The starting design is a nanobody modelled against an EthD domain-containing protein from an Acidimicrobiales bacterium. Its structures and binding outcomes are all computational estimates, and none has been measured.

Target sequence: MVGPDGPAPVEGEGLGDGPVRLIAFVKRREGTTREEFLEHWRDRHGPLIRDTPGLARHIERYEQMAARPGDRSGWDGVAVQQFRSWSDFVGLLSDPAAAAMRADEEAFLDPASTKVVFTADRVVVIGDDALTSDVEMTLDEPVTPLDELSPEGGREPRERSR

Starting nanobody: QVQLQESGGGLVQAGGSLRLSCAASGRIDSIFLMAWFRQTPGKEREFVAAIFWPDGSALYADSVKGRLTISRGNAKNTVSLQMNVLKPDDTAVYYCAALQDRDASFTFYWGQGTQVTVSS

Predicted complex (target, then binder):
Amino acid sequence: MVGPDGPAPVEGEGLGDGPVRLIAFVKRREGTTREEFLEHWRDRHGPLIRDTPGLARHIERYEQMAARPGDRSGWDGVAVQQFRSWSDFVGLLSDPAAAAMRADEEAFLDPASTKVVFTADRVVVIGDDALTSDVEMTLDEPVTPLDELSPEGGREPRERSR
Amino acid sequence: QVQLQESGGGLVQAGGSLRLSCAASGRIDSIFLMAWFRQTPGKEREFVAAIFWPDGSALYADSVKGRLTISRGNAKNTVSLQMNVLKPDDTAVYYCAALQDRDASFTFYWGQGTQVTVSS
Repeated sequence: MVGPDGPAPVEGEGLGDGPVRLIAFVKRREGTTREEFLEHWRDRHGPLIRDTPGLARHIERYEQMAARPGDRSGWDGVAVQQFRSWSDFVGLLSDPAAAAMRADEEAFLDPASTKVVFTADRVVVIGDDALTSDVEMTLDEPVTPLDELSPEGGREPRERSR
Repeated sequence: QVQLQESGGGLVQAGGSLRLSCAASGRIDSIFLMAWFRQTPGKEREFVAAIFWPDGSALYADSVKGRLTISRGNAKNTVSLQMNVLKPDDTAVYYCAALQDRDASFTFYWGQGTQVTVSS
């Protein structure tokens, strides 16, 4: 019989304290061209997350990977998000700013089609663990002052080539 | 649409205990997690505890570990927060929250909150 003191807490049970990684597979909103989707995702949605403290402070890594032109998978892109902890993940979702993030997603994504996988530890079978060079491969973006990165001021320097 | 109903708040002396409950209703196809947050006037809402629905795993803020226990309730889609050895600093409005997983699309819902007051 359980006494008045409920069960003792269990440290790190099941989830541990992070890190958390999720991979989101996205489709563009119906009626949106691929170019409109990419421009919004890169130039408006990404900066919204990066420049909003209630969103950005919890995120260790956020990457956007558009499907190549001619892809036949039915997906328009993949996002990878990594958080230092489950507390940070829940903190992002519960922040008052999350409503603005979700509203912006409705402008260019089909949220009903989005699929999310929470992944376990990454295992590198072939290749180098030094991943910072992958970030530099998003090459030709100009440096824009923060006040010009407002939703009205954001810019796309060049289309990506294949 | 999901609705959340909290209960169990109230006034208690320091060192005492309370048990909060929250029931989810409405369109509750799939709950990924349920959680408790708390807020004192003038401060941001603070994470307290979460429980992942599929496997019952729990997560706690450092400020409450060892004293608070989150668990799935006996009724479907109900979560409880057992609060022991309460301190005046635990005085806050406690909010239930749920993260709904609808076909891998996630939406976060809030309850109306329940007041917990711990007197010295």

Numbering runs sequentially along each chain rather than by an antibody scheme, and residues are the binder's unless marked as the target's. Framework residues Phe37, Phe47 and Trp110 join CDR3's Leu99 and Phe108 over a target helix bearing Phe89, Val90, Leu93 and Ser94. CDR2 meets target Leu15 and Trp86, while Phe32 and Phe106 reach target Phe118 on a strand. Salt bridges link Glu44 to target Arg57 and Asp103 to target Lys115. This design is the baseline until a variant outranks it.

Problem. What follows from changing Ala58 to Thr in CDR2 and Asp103 to Gly in CDR3?

Solution. The variant is predicted to bind more weakly. Glycine cannot keep the salt bridge to target Lys115, and position 58 merely trades a faint contact with target Glu13 for others with target Gly14 and Leu15. The nanobody adopts a different pose, and neither edit can be blamed alone.

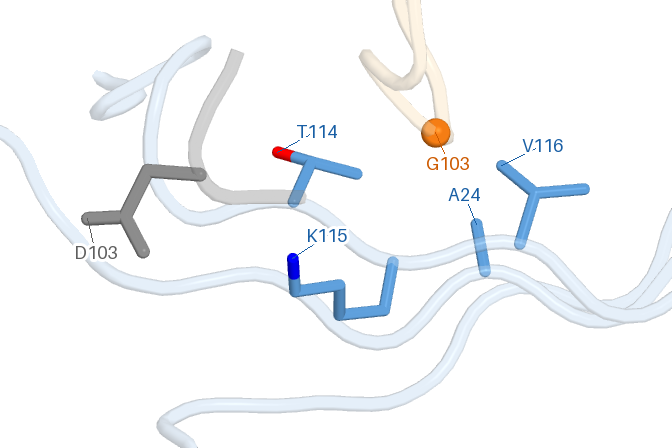
Asp103 to Gly, with the old binder overlaid on the new pose, shows the old side chain in gray, the new residue in orange and target Ala24, Thr114, Lys115 and Val116 in blue. In every panel, a dashed line is a polar contact in that particular model; the discussion ignores those that don't recur across predictions.

Problem. What does Asp101 to Glu in CDR3 do alone?

Solution. It is predicted to diminish binding. Neither acid holds a steady target contact, so although the pose shifts, the contacts leave the loss unexplained.

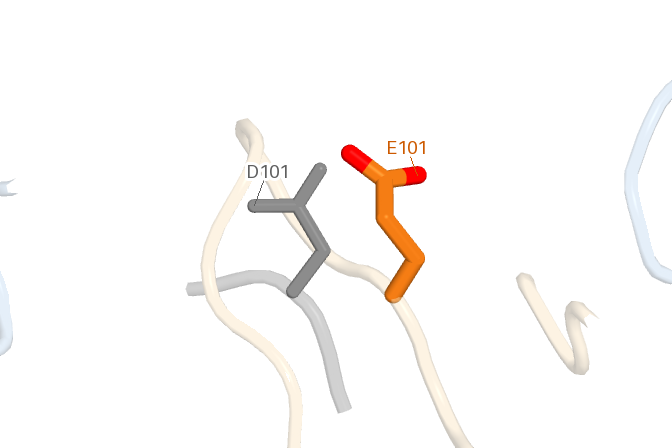
Asp101 to Glu has no target residue near enough to draw.

Problem. How does Ala58 to Thr fare with Asp101 to Glu?

Solution. Weaker binding is predicted. Where alanine grazed target Glu13, Thr58 forms a backbone-to-backbone hydrogen bond with target Leu15, while Glu101 has no steady partner. An added hydrogen bond evidently need not improve a shifted interface.

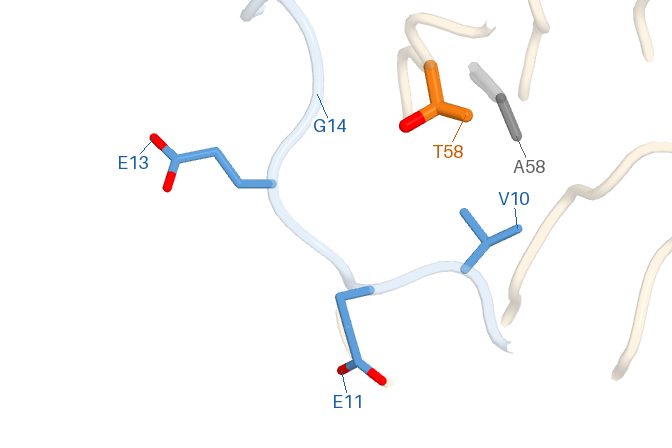
Ala58 to Thr appears beside target Val10, Glu11, Glu13 and Gly14.

Problem. What if CDR3 takes Leu99 to Glu and Asp103 to Asn?

Solution. The pair is predicted to diminish binding. Leu99 lay against target Phe89 and Leu93, a greasy patch ill suited to a carboxylate, and Glu99 loses both contacts. Neutral Asn103 gives up the salt bridge to target Lys115. Phe106 moves onto the vacated patch, apparently without making up for these losses.

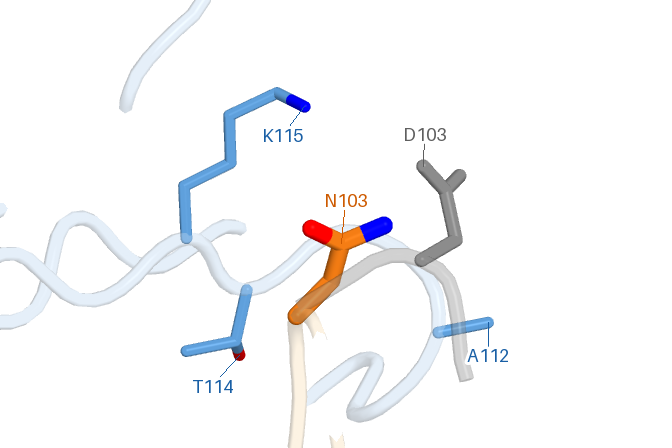
Asp103 to Asn is overlaid in the new pose near target Ala112, Thr114 and Lys115.

Problem. What comes of Phe32 to Ile in CDR1 with Ala58 to Pro?

Solution. This variant is predicted to bind far more weakly. It cannot be placed reliably, so its contacts are unknown. Removing the ring that met target Phe118 could matter, as could proline's restriction of the CDR2 backbone.

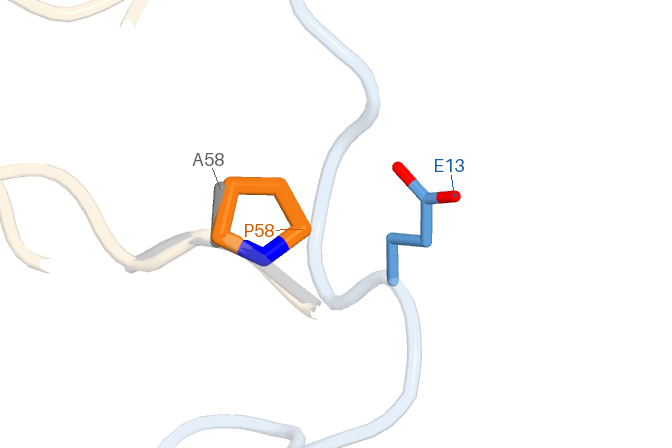
Ala58 to Pro is laid onto the earlier pose beside target Glu13.

Problem. How do Asp103 to Gly and Ala104 to Val work as neighbours?

Solution. They are predicted to diminish binding. The larger valine reaches target Glu105, Leu109, Pro111 and Thr114, but both positions let go of target Lys115. Broader contact brings no net benefit here.

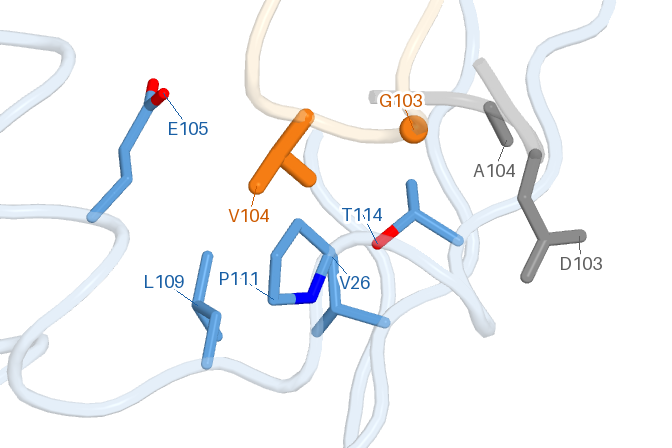
Ala104 to Val and Asp103 to Gly are overlaid in the new pose among target Val26, Glu105, Leu109, Pro111 and Thr114.

Problem. What about Leu59 to His in CDR2 with Ala104 to Tyr?

Solution. Predicted binding weakens. His59 stays against target Trp86, adding a hydrogen bond to it and contacts with target Gly12 and Leu15. Tyr104 exchanges packing against target Lys115 for a backbone hydrogen bond with target Thr114, and Ser57 slips off target Leu15. The lost packing may outweigh the gains.

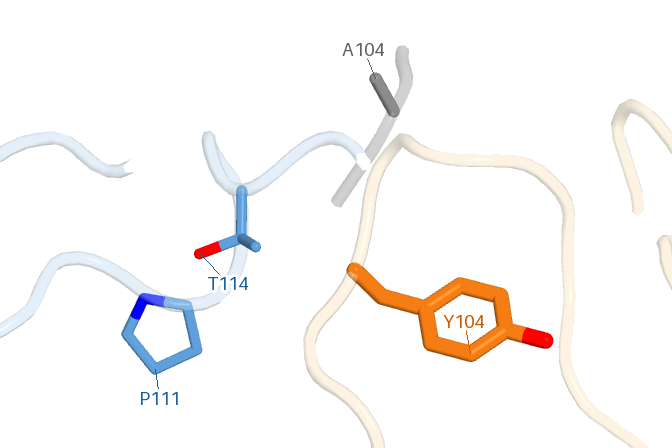
Ala104 to Tyr is overlaid in the new pose by target Pro111 and Thr114.

Problem. What happens when Asp101 to Glu accompanies Asp103 to Gly?

Solution. The combination is predicted to boost binding greatly and becomes the baseline. Glu101 still lacks a steady contact, and the salt bridge to target Lys115 is gone, but the loop resettles. Ala104 leaves that lysine and hydrogen-bonds through its backbone to target Thr114, while Phe106 trades target Val116 for target Phe89 and Leu93. Glycine's flexibility may permit this fit, though context matters: Glu101 alone fared worse, as did Gly103 with other partners.

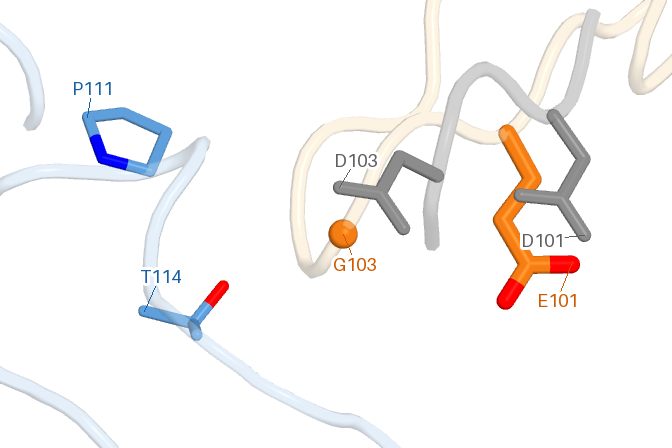
Asp103 to Gly and Asp101 to Glu are overlaid in the new pose with target Pro111 and Thr114.

Problem. On this baseline, what do Pro54 to Glu and Ala58 to Thr do in CDR2?

Solution. The variant is predicted to bind more tightly, and both edits carry forward. Thr58 replaces alanine's glancing contacts with a hydrogen bond to the backbone of target Glu13, whereas position 54 has no steady contact before or after. Phe32 gains target Phe89 as Phe37 loses target Val90. The new hydroxyl plausibly helps, but its effect is not isolated, and earlier Thr58 variants fared worse.

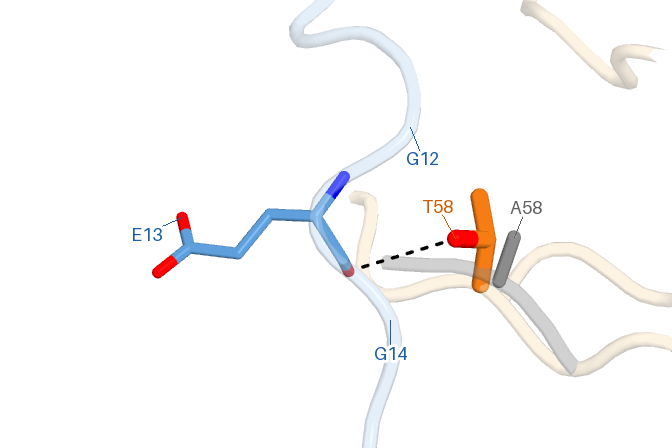
Ala58 to Thr sits by target Gly12, Glu13 and Gly14.

Problem. What results from Ser57 to Val in CDR2 with Ala104 to Thr?

Solution. These edits are predicted to diminish binding sharply. Val57 only brushes target Leu15, against which serine rested. Thr104 adds hydrogen bonds to target Pro111 and Thr114, yet Thr107 loses its bond to target Arg102. Accommodating the branched side chains may displace other parts of the interface.

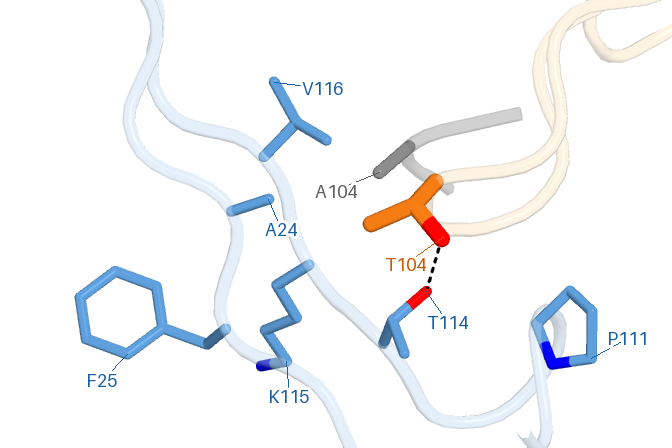
Ala104 to Thr is shown with target Ala24, Pro111, Thr114 and Val116.

Problem. How does Ser105 to Arg in CDR3 fare?

Solution. It is predicted to bind more weakly. Serine only skimmed the surface, whereas arginine forms a salt bridge with target Glu106 and leans on target Pro111. The cost of desolvating a charge, or repulsion from nearby target Arg102, may exceed that reward.

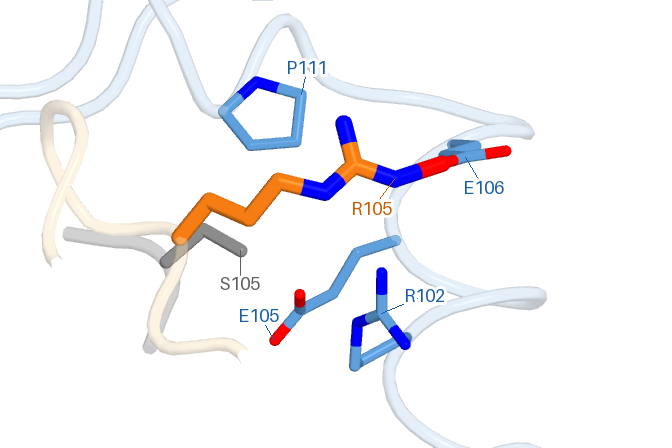
Ser105 to Arg appears among target Arg102, Glu105, Glu106 and Pro111.

Problem. What if CDR2 takes Ile51 to Ser and Leu59 to Lys?

Solution. Binding is predicted to diminish. Lys59 keeps leucine's contacts with target Asp17 and Trp86 and adds a salt bridge to the aspartate. Neither residue at 51 steadily touches the target, but losing isoleucine might loosen the loop's internal support.

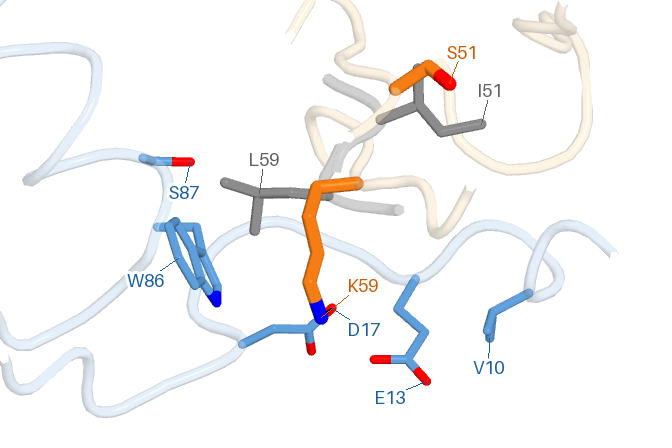
Leu59 to Lys and Ile51 to Ser are shown with target Glu13, Asp17, Trp86 and Ser87.

Problem. How does Ser105 to Leu fare?

Solution. This edit is predicted to boost binding and joins the baseline. Leucine settles against target Glu105 and Pro111, which serine scarcely reached, and Ala104 gains target Ala24 as the pose shifts. Since arginine also met that proline but fared worse, the site seems to prefer uncharged bulk.

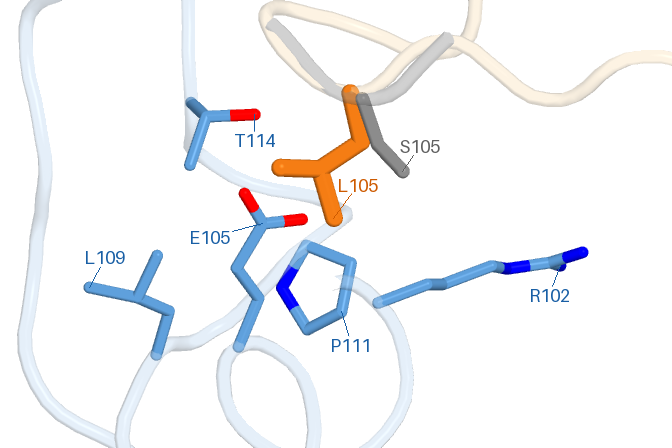
Ser105 to Leu appears among target Arg102, Glu105, Leu109, Pro111 and Thr114.

Problem. What do Gly103 to Ala and Tyr109 to Phe do in CDR3?

Solution. Much weaker binding is predicted. Position 103 drifts from the target strand around Lys115 toward target Pro111 and Ala112. Ala104 loses target Ala24 and its hydrogen bond to target Thr114, and the binder's Arg102 loses a salt bridge to target Glu106. Position 109 has no steady contact either way, which suggests, without proving, that the loop depends on glycine.

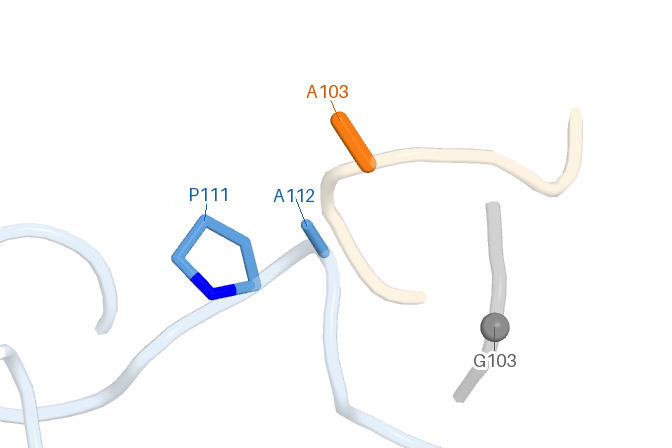
Gly103 to Ala is overlaid in the new pose near target Pro111 and Ala112.

Problem. What follows from Ser57 to Tyr with Leu99 to Pro?

Solution. The variant is predicted to bind far more weakly. Tyr57 reaches target Leu15, which serine no longer holds in this baseline, but Pro99 abandons target Leu93. Ala104 also loses target Ala24, Lys115 and its bond to target Thr114 while new backbone bonds form nearby, so proline may be reshaping CDR3.

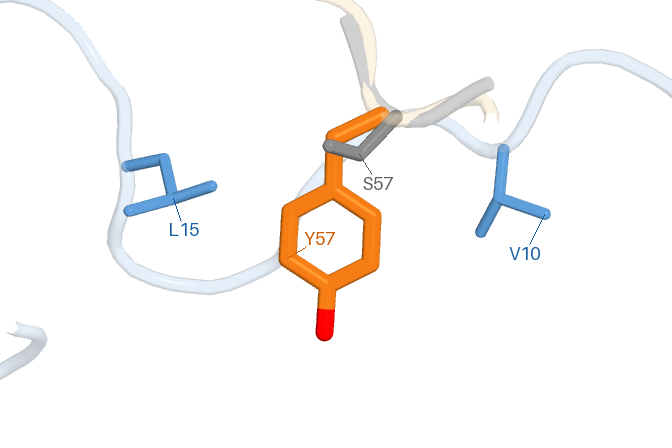
Ser57 to Tyr is overlaid in the new pose beside target Val10 and Leu15.

Problem. What is the effect of Arg102 to Gln in CDR3?

Solution. Predicted binding is essentially unchanged, so the baseline keeps arginine. That arginine pairs with target Glu106 but sits near the like charge of target Arg102. Glutamine instead hydrogen-bonds to the target's arginine and touches target Pro111. The lost attraction may roughly cancel the relief and new contacts.

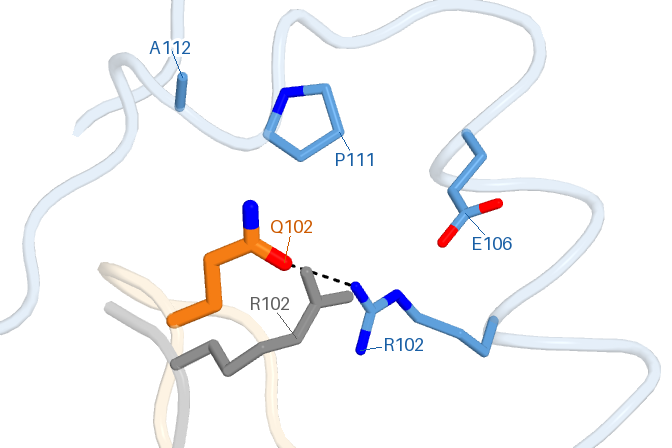
Arg102 to Gln is shown with target Arg102, Glu106, Pro111 and Ala112.

Problem. What about Phe32 to Tyr with Phe108 to Trp?

Solution. Together they are predicted to diminish binding greatly. Tyr32 keeps target Phe118 but loses target Trp86. Trp108 retains target Val90, Leu93 and Ser94 and adds a hydrogen bond to the leucine's backbone, yet Ala104 loses several contacts with the target's strands. The larger side chains may nudge the binder out of a close fit.

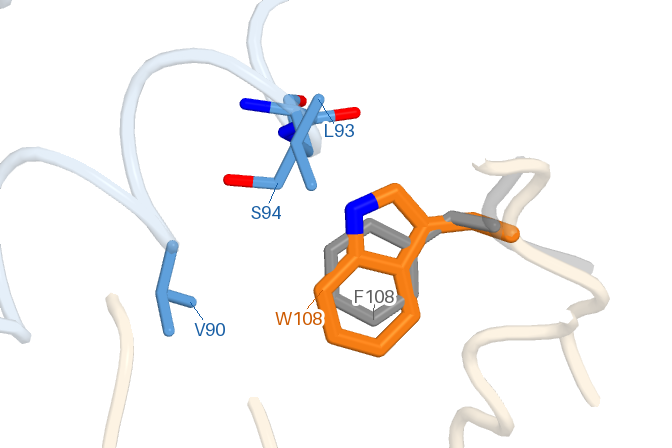
Phe108 to Trp lies by target Val90, Leu93 and Ser94.

Problem. What comes of Leu33 to Arg in CDR1 with Thr107 to Trp in CDR3?

Solution. The variant is predicted to bind much more weakly, and no dependable pose emerges. Leu33 grazed target Val90, while Thr107 nestled against target Arg102 and hydrogen-bonded to it. A charge beside the nonpolar valine or a bulky ring in threonine's place could each be disruptive.

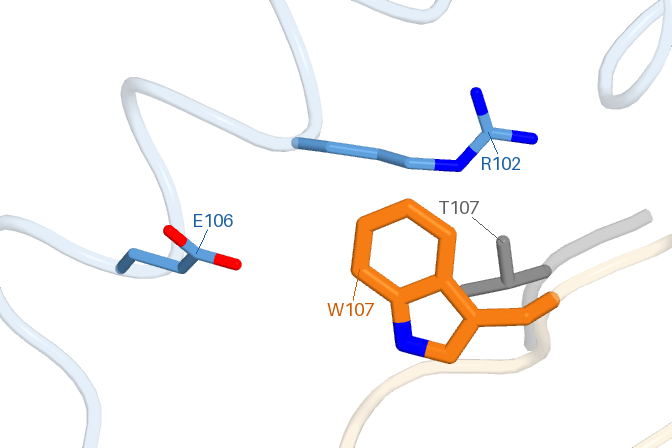
Thr107 to Trp is shown with target Arg102 and Glu106.

The best design combines Pro54 to Glu, Ala58 to Thr, Asp101 to Glu, Asp103 to Gly and Ser105 to Leu. Its interface is confidently modelled, and it is predicted to bind far more tightly than the start.

Final nanobody: QVQLQESGGGLVQAGGSLRLSCAASGRIDSIFLMAWFRQTPGKEREFVAAIFWEDGSTLYADSVKGRLTISRGNAKNTVSLQMNVLKPDDTAVYYCAALQERGALFTFYWGQGTQVTVSS

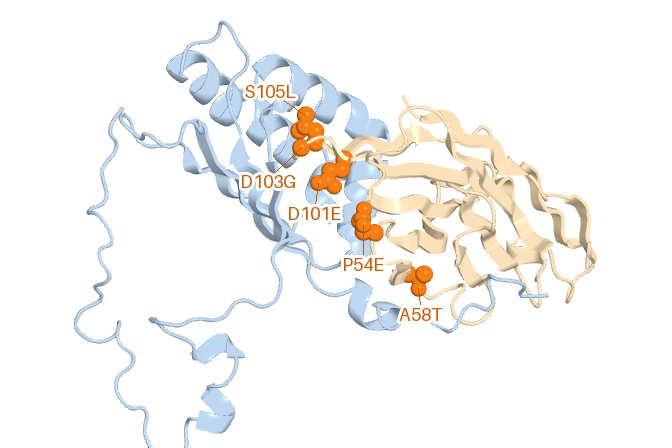
The final complex shows the target in pale blue and the binder in pale orange, with side chains that differ from the start as orange spheres.

The predictions favor a hydrophobic, largely aromatic face over target Trp86, Phe89, Val90, Leu93 and Phe118. Phenylalanines at 32, 37, 47, 52, 106 and 108 supply it with Leu59 and Leu99, and Trp110 rests against target Ser94. Polar support comes from Glu44 pairing with target Arg57 and Thr107 bonding to target Arg102.

In CDR3, they favor flexible Gly103 together with Glu101, a small Ala104 whose backbone can reach target Thr114, and nonpolar Leu105 against target Pro111. They disfavor arginine at 105 and, with less certainty because those edits came in pairs, larger residues at 104, charge or proline at 99, and replacements for Phe32 or Phe108. An extra salt bridge or hydrogen bond often accompanies weaker predicted binding, so each is best weighed against what the rest of the interface gives up.